An aspartate in a loop of a bacterial GTPase marked this site, placing a negative charge beside a patch of isoleucine, valine and tyrosine. The binder was an antibody Fv. All structures and binding outcomes described here came from computation, and none was measured.

Target sequence: MAASFREILMGLVEGVEGGAAATLMGMDGISVEQYMKAGGYDVETVGVEYGKVIDEIRKASSLLDLGSVEEVMVATAASDLLLRMATQDYYIAFVLSHGSNMGKARYLMRKAAEAASVELV

Starting Fv: VH: QVQLVQSGAEVKKPGASVKVSCKASGYLFTNRLMNWMRQAPGQGLEWMGWIKPYSGETTYADKFQGRVTFTLDTSISTAYMELSRLRSDDTAVYYCARGLRSSRHSPLDYWGQGTLVTVSS VL: DVVMTQSPLSLPVTLGQPASISCRSSQSLLYRSLNNLLHWYLQKPGQSPQLLIYVASKRFSGVPDRFSGSGSGTDFTLKISRVEAEDVGVYYCMQNLHLPLTFGQGTKLEIK

Predicted complex (target, then binder):
Amino acid sequence: MAASFREILMGLVEGVEGGAAATLMGMDGISVEQYMKAGGYDVETVGVEYGKVIDEIRKASSLLDLGSVEEVMVATAASDLLLRMATQDYYIAFVLSHGSNMGKARYLMRKAAEAASVELV
Amino acid sequence: QVQLVQSGAEVKKPGASVKVSCKASGYLFTNRLMNWMRQAPGQGLEWMGWIKPYSGETTYADKFQGRVTFTLDTSISTAYMELSRLRSDDTAVYYCARGLRSSRHSPLDYWGQGTLVTVSS
Amino acid sequence: DVVMTQSPLSLPVTLGQPASISCRSSQSLLYRSLNNLLHWYLQKPGQSPQLLIYVASKRFSGVPDRFSGSGSGTDFTLKISRVEAEDVGVYYCMQNLHLPLTFGQGTKLEIK
Repeated sequence: MAASFREILMGLVEGVEGGAAATLMGMDGISVEQYMKAGGYDVETVGVEYGKVIDEIRKASSLLDLGSVEEVMVATAASDLLLRMATQDYYIAFVLSHGSNMGKARYLMRKAAEAASVELV
Repeated sequence: QVQLVQSGAEVKKPGASVKVSCKASGYLFTNRLMNWMRQAPGQGLEWMGWIKPYSGETTYADKFQGRVTFTLDTSISTAYMELSRLRSDDTAVYYCARGLRSSRHSPLDYWGQGTLVTVSS
Repeated sequence: DVVMTQSPLSLPVTLGQPASISCRSSQSLLYRSLNNLLHWYLQKPGQSPQLLIYVASKRFSGVPDRFSGSGSGTDFTLKISRVEAEDVGVYYCMQNLHLPLTFGQGTKLEIK
């Protein structure tokens, strides 16, 4: 049985100690689904802004003949973000606290993207 | 294959109520908003509101507030719209339509076949 | 409420010729400096509406590439590069940035 998008994101966020929030986004800026451990996170803004960032990275990758972009990791003073394409038109953004197990996070992101891709058009 | 199948045409007298059903298939029912619209004969489309299938949360257009109620039966993937205190100007074809995604900003990608409700004395 | 004004309201077209439909909104439809939440639907005779274009310019799955959308802010256009018989019907623009969701009056496309 295919998991719902909400179940996929919940499994991702709850599966990593330090996971805070995740969102499944269209590259068009329209959210597919989101999940937050605690309220108050503005995942729509995260999706819009990081969709723009992914577009710019795609342009650079294409210019340099590096192939498709698969994932992006952003480390900031406050948090870490993992971005992973689920399809050409959709991506997951995963917000984690500093010190999270990034190896496990990347693994679970890959599984979440694979699961989500089954239901995406 | 995504389908939204609505209940059959109804004839009602002024002052009565009508309840239209919309049975969804071919997708995970809780993944999408369900919207209700109507179209009076020879006229354009009018949005009545939406319901979130995973929570039951509703938003009604002000024009229909107090007269319309949206409900669900998630066990059979069915949404309902009930309109009370019917008037002759409520004669219209009533449509359900799902959102492309769970966000309220998503377009309406699949529509039911429509249900004609005729209100006459 | 956001008023959506379509032009023309009646559009007779010769088969194989281009067609263009305008939609103007009373408020900007630009969402978060990224996309315009303006969508185009076709209601063929006797049928329910079907999605053609969403977010001003993206074609929905299965929609022929002769349909295209453009515009930003308050002014939007739907174009059909070569009209076919199956394109007959009423075209509606719709916005869903502001509540309530509102539709244009419709443009009836007919073959002359």

Antibody residues carry the prefix H: or L: for the heavy or light chain and are numbered sequentially along each, while target residues have no prefix. At the start, H:R101 in CDR-H3 paired with the aspartate, D28, and lay against I30, V32 and Y90. CDR-L1 met the acidic D42 and E44, and CDR-H1 rested on S4 and F5.

The first design, L:L34->Y in CDR-L1, left predicted binding essentially unchanged. The leucine had touched V48. The tyrosine kept that contact, reached D28, G29 and K52, and hydrogen-bonded to the backbone of M27. This wider footprint brought no evident advantage, and the leucine stayed.

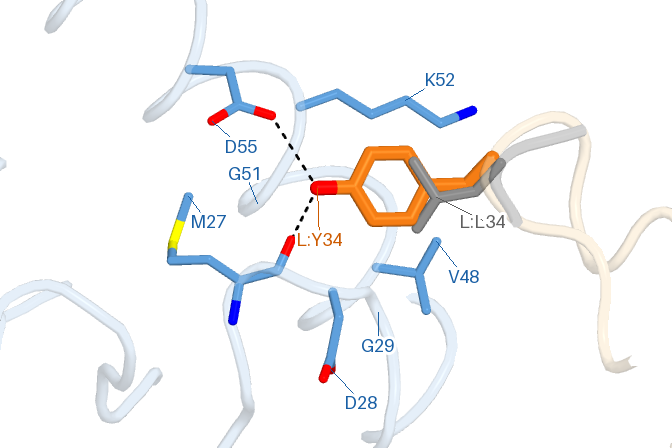
L:L34->Y beside M27, D28, G29, V48 and K52, with the old side chain in gray, the new one in orange and target residues in blue. Dashes in these pictures mark polar contacts in a single prediction; the text follows the consensus of the predictions, so the two can differ.

H:R101->I in CDR-H3 gave a poorer predicted binder than the start. Besides its salt bridge to D28, the arginine had made hydrogen bonds to Y90 and the backbone of I30. An isoleucine side chain can supply none of these, which may explain the loss, although the variant could not be placed reliably on the target.

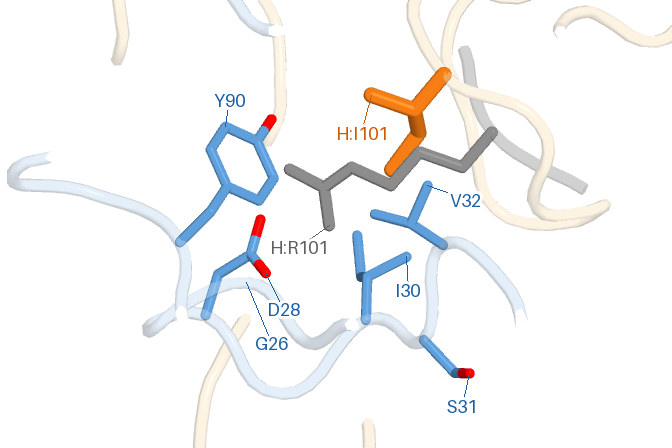
H:R101->I near D28, I30, V32 and Y90.

H:R101->Q, also made from the start, was predicted to diminish binding. Glutamine can donate hydrogen bonds, but it is neutral and shorter than arginine, so it was presumably a poor substitute opposite D28. Its pose was also uncertain, and the starting design stood.

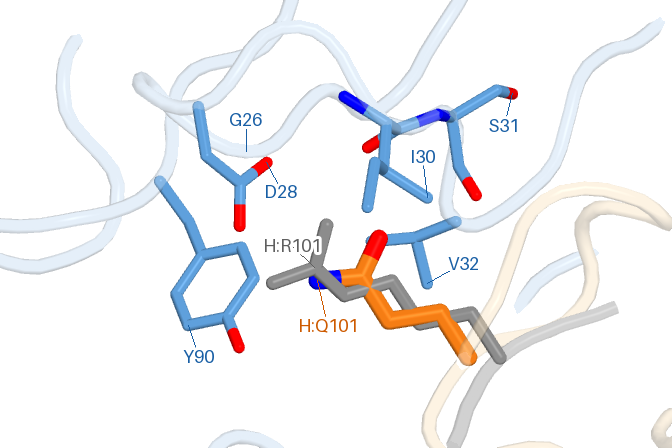
H:R101->Q laid onto the earlier pose, with D28, I30, V32 and Y90.

With H:R101->G, predicted binding was improved. Glycine gave up the arginine's polar contacts and only grazed V32. Elsewhere, the backbone of H:L28 gained a hydrogen bond to E119, and L:R32 slipped off V48. Since glycine outdid arginine while isoleucine and glutamine fell short, a side chain here may have carried a cost in crowding or loop strain that arginine's contacts only partly repaid. This became the best design so far.

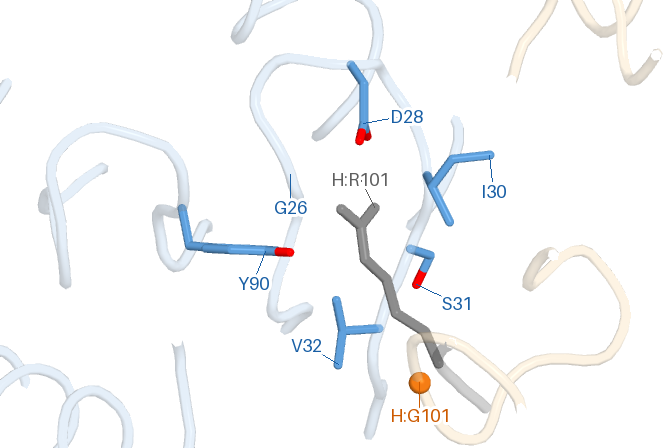
H:R101->G opposite D28, I30, V32 and Y90.

On that background, H:Y27->R in CDR-H1 was predicted to be very harmful. The tyrosine had only brushed E119, and the variant had no dependable pose, so the contacts did not explain the drop. An aromatic ring at this position often supports the fold of CDR-H1, and arginine may have failed in that role. The tyrosine was retained.

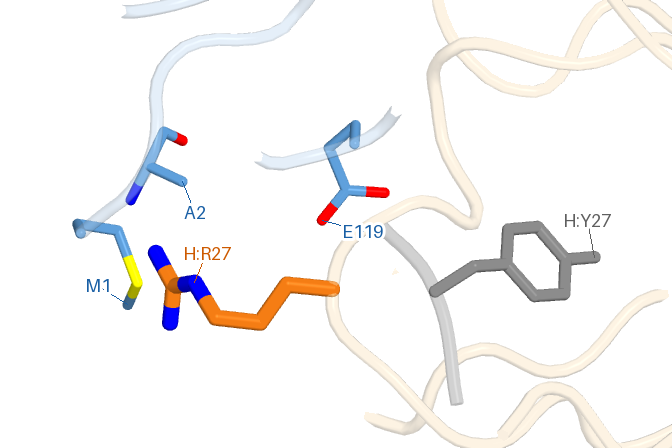
H:Y27->R superimposed on the earlier pose, near M1, A2 and E119.

H:T30->L, in the same loop, was predicted to be harmless but of no clear benefit. Leucine settled against S4, which the threonine had scarcely reached. A small polar serine probably offered too little hydrophobic surface to reward it, and the substitution was not kept.

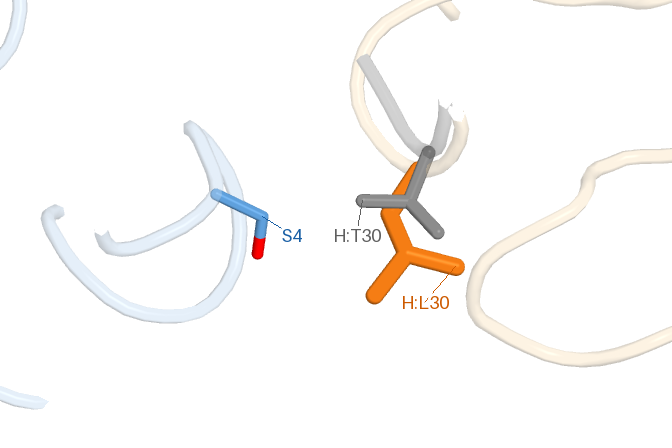
H:T30->L next to S4.

H:S103->P in CDR-H3 was predicted to boost binding. The serine had rested on S31 and hydrogen-bonded to its backbone, whereas proline lay along S31, V32 and E33. H:S102 lost a hydrogen bond to the V32 backbone, and L:N35 gained one to that of G29. Broader packing, perhaps with a stiffer loop, seemed to outweigh the lost bonds. The proline was carried forward with H:G101.

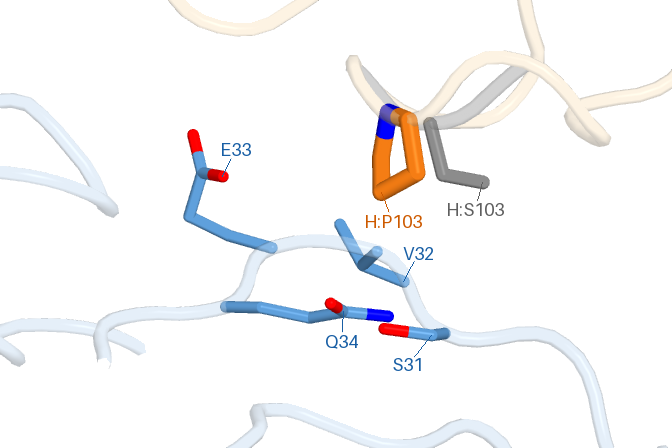
H:S103->P along S31, V32, E33 and Q34.

The next design, H:G101->Y/L:N35->P, was a much poorer predicted binder and was set aside. No trustworthy pose emerged. Tyrosine put bulk where glycine had sat close to V32, while proline removed the amide side chain of the CDR-L1 residue that had bonded to the G29 backbone. Either change could have been responsible.

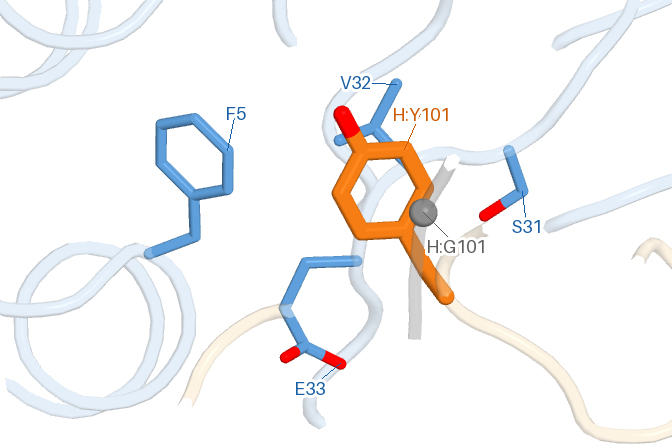
H:G101->Y laid onto the earlier pose, with F5, S31, V32 and E33.

H:L100->R in CDR-H3 yielded a better predicted binder. The leucine had made only glancing contact with I30 and V32. Arginine formed a salt bridge with D28, hydrogen-bonded to the I30 backbone and lay against I30 and Y90, while L:R32 regained a salt bridge with E44. Much of the original role of H:R101 was thus filled from the neighboring position, apparently without sacrificing the advantage of glycine. This was now the best design so far.

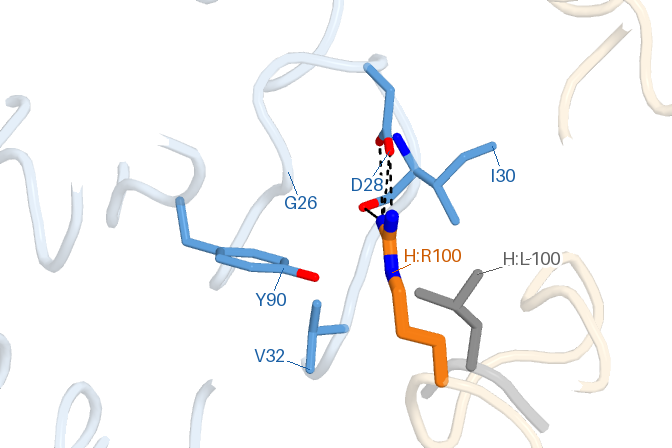
H:L100->R among D28, I30, V32 and Y90.

Predicted binding was reduced by H:P107->I, farther along CDR-H3. Isoleucine pressed on I30, which the proline had hardly touched, and contacts appeared between H:R32 and F5 and between L:N35 and D28. However, H:R100 lost its packing and hydrogen bond with I30, and H:S102 lost its backbone-to-backbone bond with V32. The branched side chain seemed to gain its contact at the expense of more valuable ones, so the proline remained.

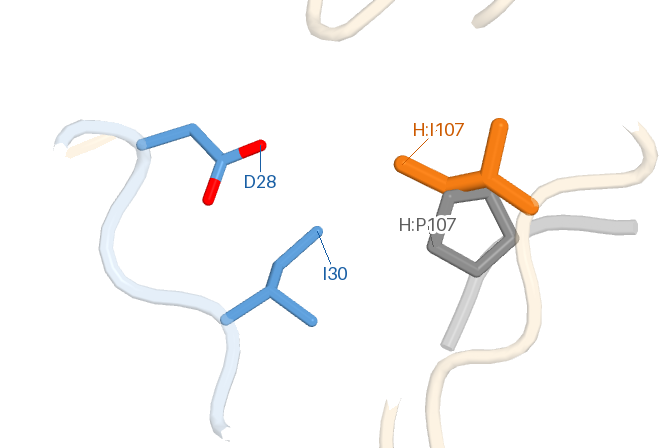
H:P107->I beside D28 and I30.

H:N31->T/L:R32->W was predicted to diminish binding sharply. In CDR-H1, H:N31 had lain on S4 and F5 and bonded to the F5 backbone. In CDR-L1, L:R32 had formed salt bridges with D42 and E44 and a hydrogen bond to T45. The variant adopted a different pose, with the threonine on D55 and the tryptophan on F5, V32 and E119. Losing polar anchors on both chains may have released the original arrangement, but their separate effects were unresolved. Neither substitution was kept.

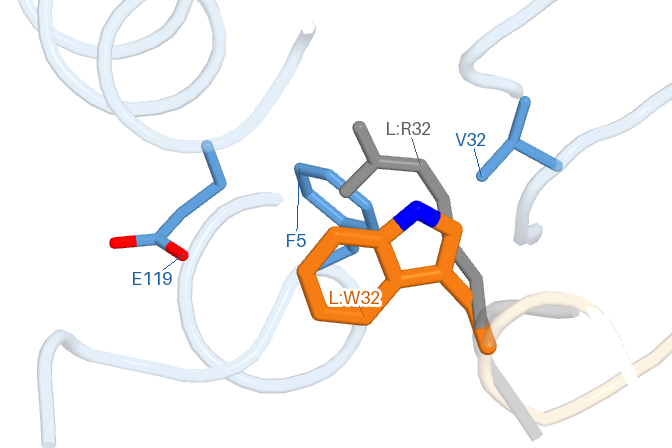
L:R32->W with the old binder laid onto the new pose, near F5, V32 and E119.

H:G101->R, now next to H:R100, greatly reduced predicted binding. Where glycine had skimmed V32, this arginine lay on V32 and E33 and paired with E33 instead of D28. H:S102 lost its hydrogen bonds to E33 and the V32 backbone, and H:L28 left E119, although L:N35 gained contact with D28. The new salt bridge apparently could not pay for disturbing the loop's fit against the target strand, and glycine stayed.

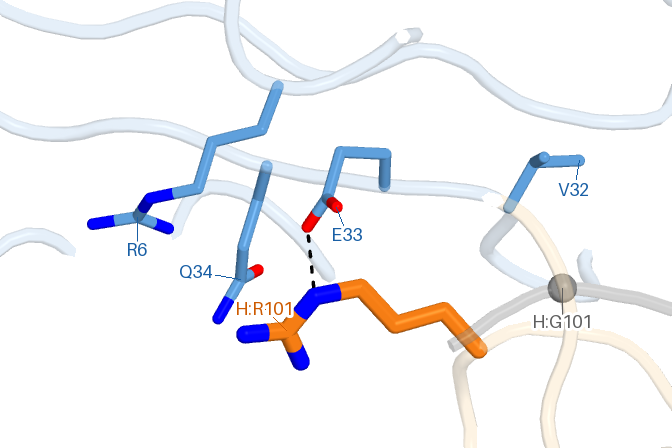
H:G101->R near R6, V32, E33 and Q34.

Together, H:Y54->R/H:P103->R were predicted to be helpful. H:R103 kept the proline's contacts, extended to Q34, hydrogen-bonded to S31 and formed a salt bridge with E44. H:R54 in CDR-H2 rested on R6 as the tyrosine had, but brought like charges together. Elsewhere, H:S102 gained a bond to the V32 backbone, H:R32 met F5 and H:L28 shifted from S4 to A2, while packing was lost between H:R100 and I30 and between L:Y31 and E44. The chemistry looked more favorable at H:R103, but the gain could be assigned only to the pair, and both were carried forward.

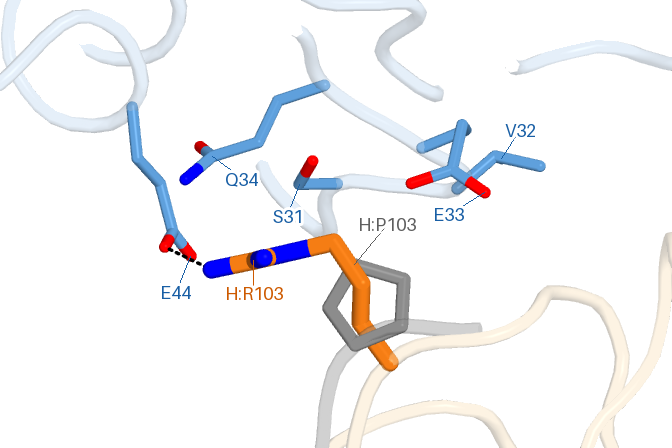
H:P103->R with S31, V32, E33, Q34 and E44.

H:R103->A made a far poorer predicted binder, with no reliable pose, and was not adopted. A methyl group could neither bond to S31 nor reach E44. This suggested that the design depended heavily on H:R103, though it left the contribution of H:R54 open.

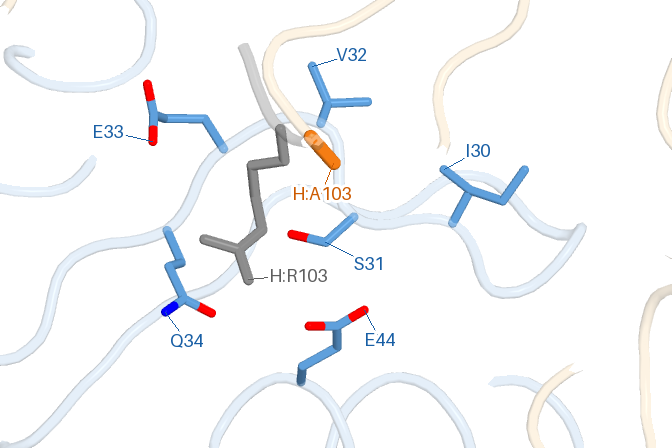
H:R103->A superimposed on the earlier pose, with S31, V32, E33, Q34 and E44.

The best design overall carried H:Y54->R/H:L100->R/H:R101->G/H:S103->R and an unchanged light chain. It was a far better predicted binder than the start, and its interface was modelled with confidence.

Final Fv: VH: QVQLVQSGAEVKKPGASVKVSCKASGYLFTNRLMNWMRQAPGQGLEWMGWIKPRSGETTYADKFQGRVTFTLDTSISTAYMELSRLRSDDTAVYYCARGRGSRRHSPLDYWGQGTLVTVSS VL: DVVMTQSPLSLPVTLGQPASISCRSSQSLLYRSLNNLLHWYLQKPGQSPQLLIYVASKRFSGVPDRFSGSGSGTDFTLKISRVEAEDVGVYYCMQNLHLPLTFGQGTKLEIK

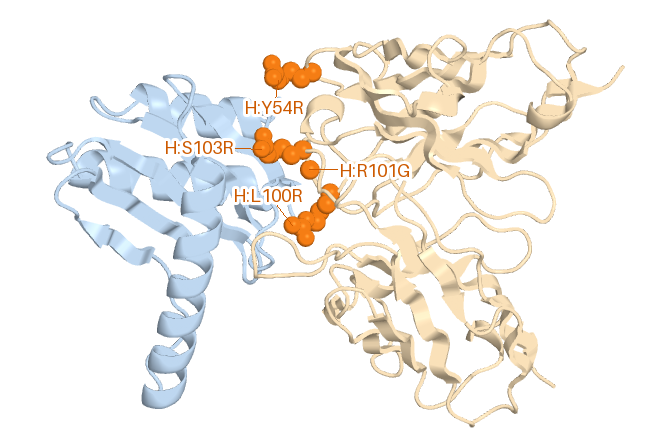
The final complex, with the target in pale blue, the binder in pale orange and side chains that differ from the start as orange spheres.

Against this target, the predictions favored a CDR-H3 that followed the segment from I30 to Q34 and reached an acid on either side: arginine at H:100 for D28 and Y90, and arginine at H:103 for S31 and E44. Between them, glycine was preferred at H:101, with H:S102 bonded to the V32 backbone and E33. Around this core they favored keeping proline at H:107 and tyrosine at H:27. Less certainly, since these were changed only in pairs, they supported asparagines at H:31 and L:35 for the target backbone and arginine at L:32 for E44 and T45. Extra bulk at H:30 or L:34 offered no predicted gain. The changes to avoid were a large side chain at H:101, trimming H:103 to alanine, and new contacts that displaced the hydrogen bonds between CDR-H3 and the target backbone.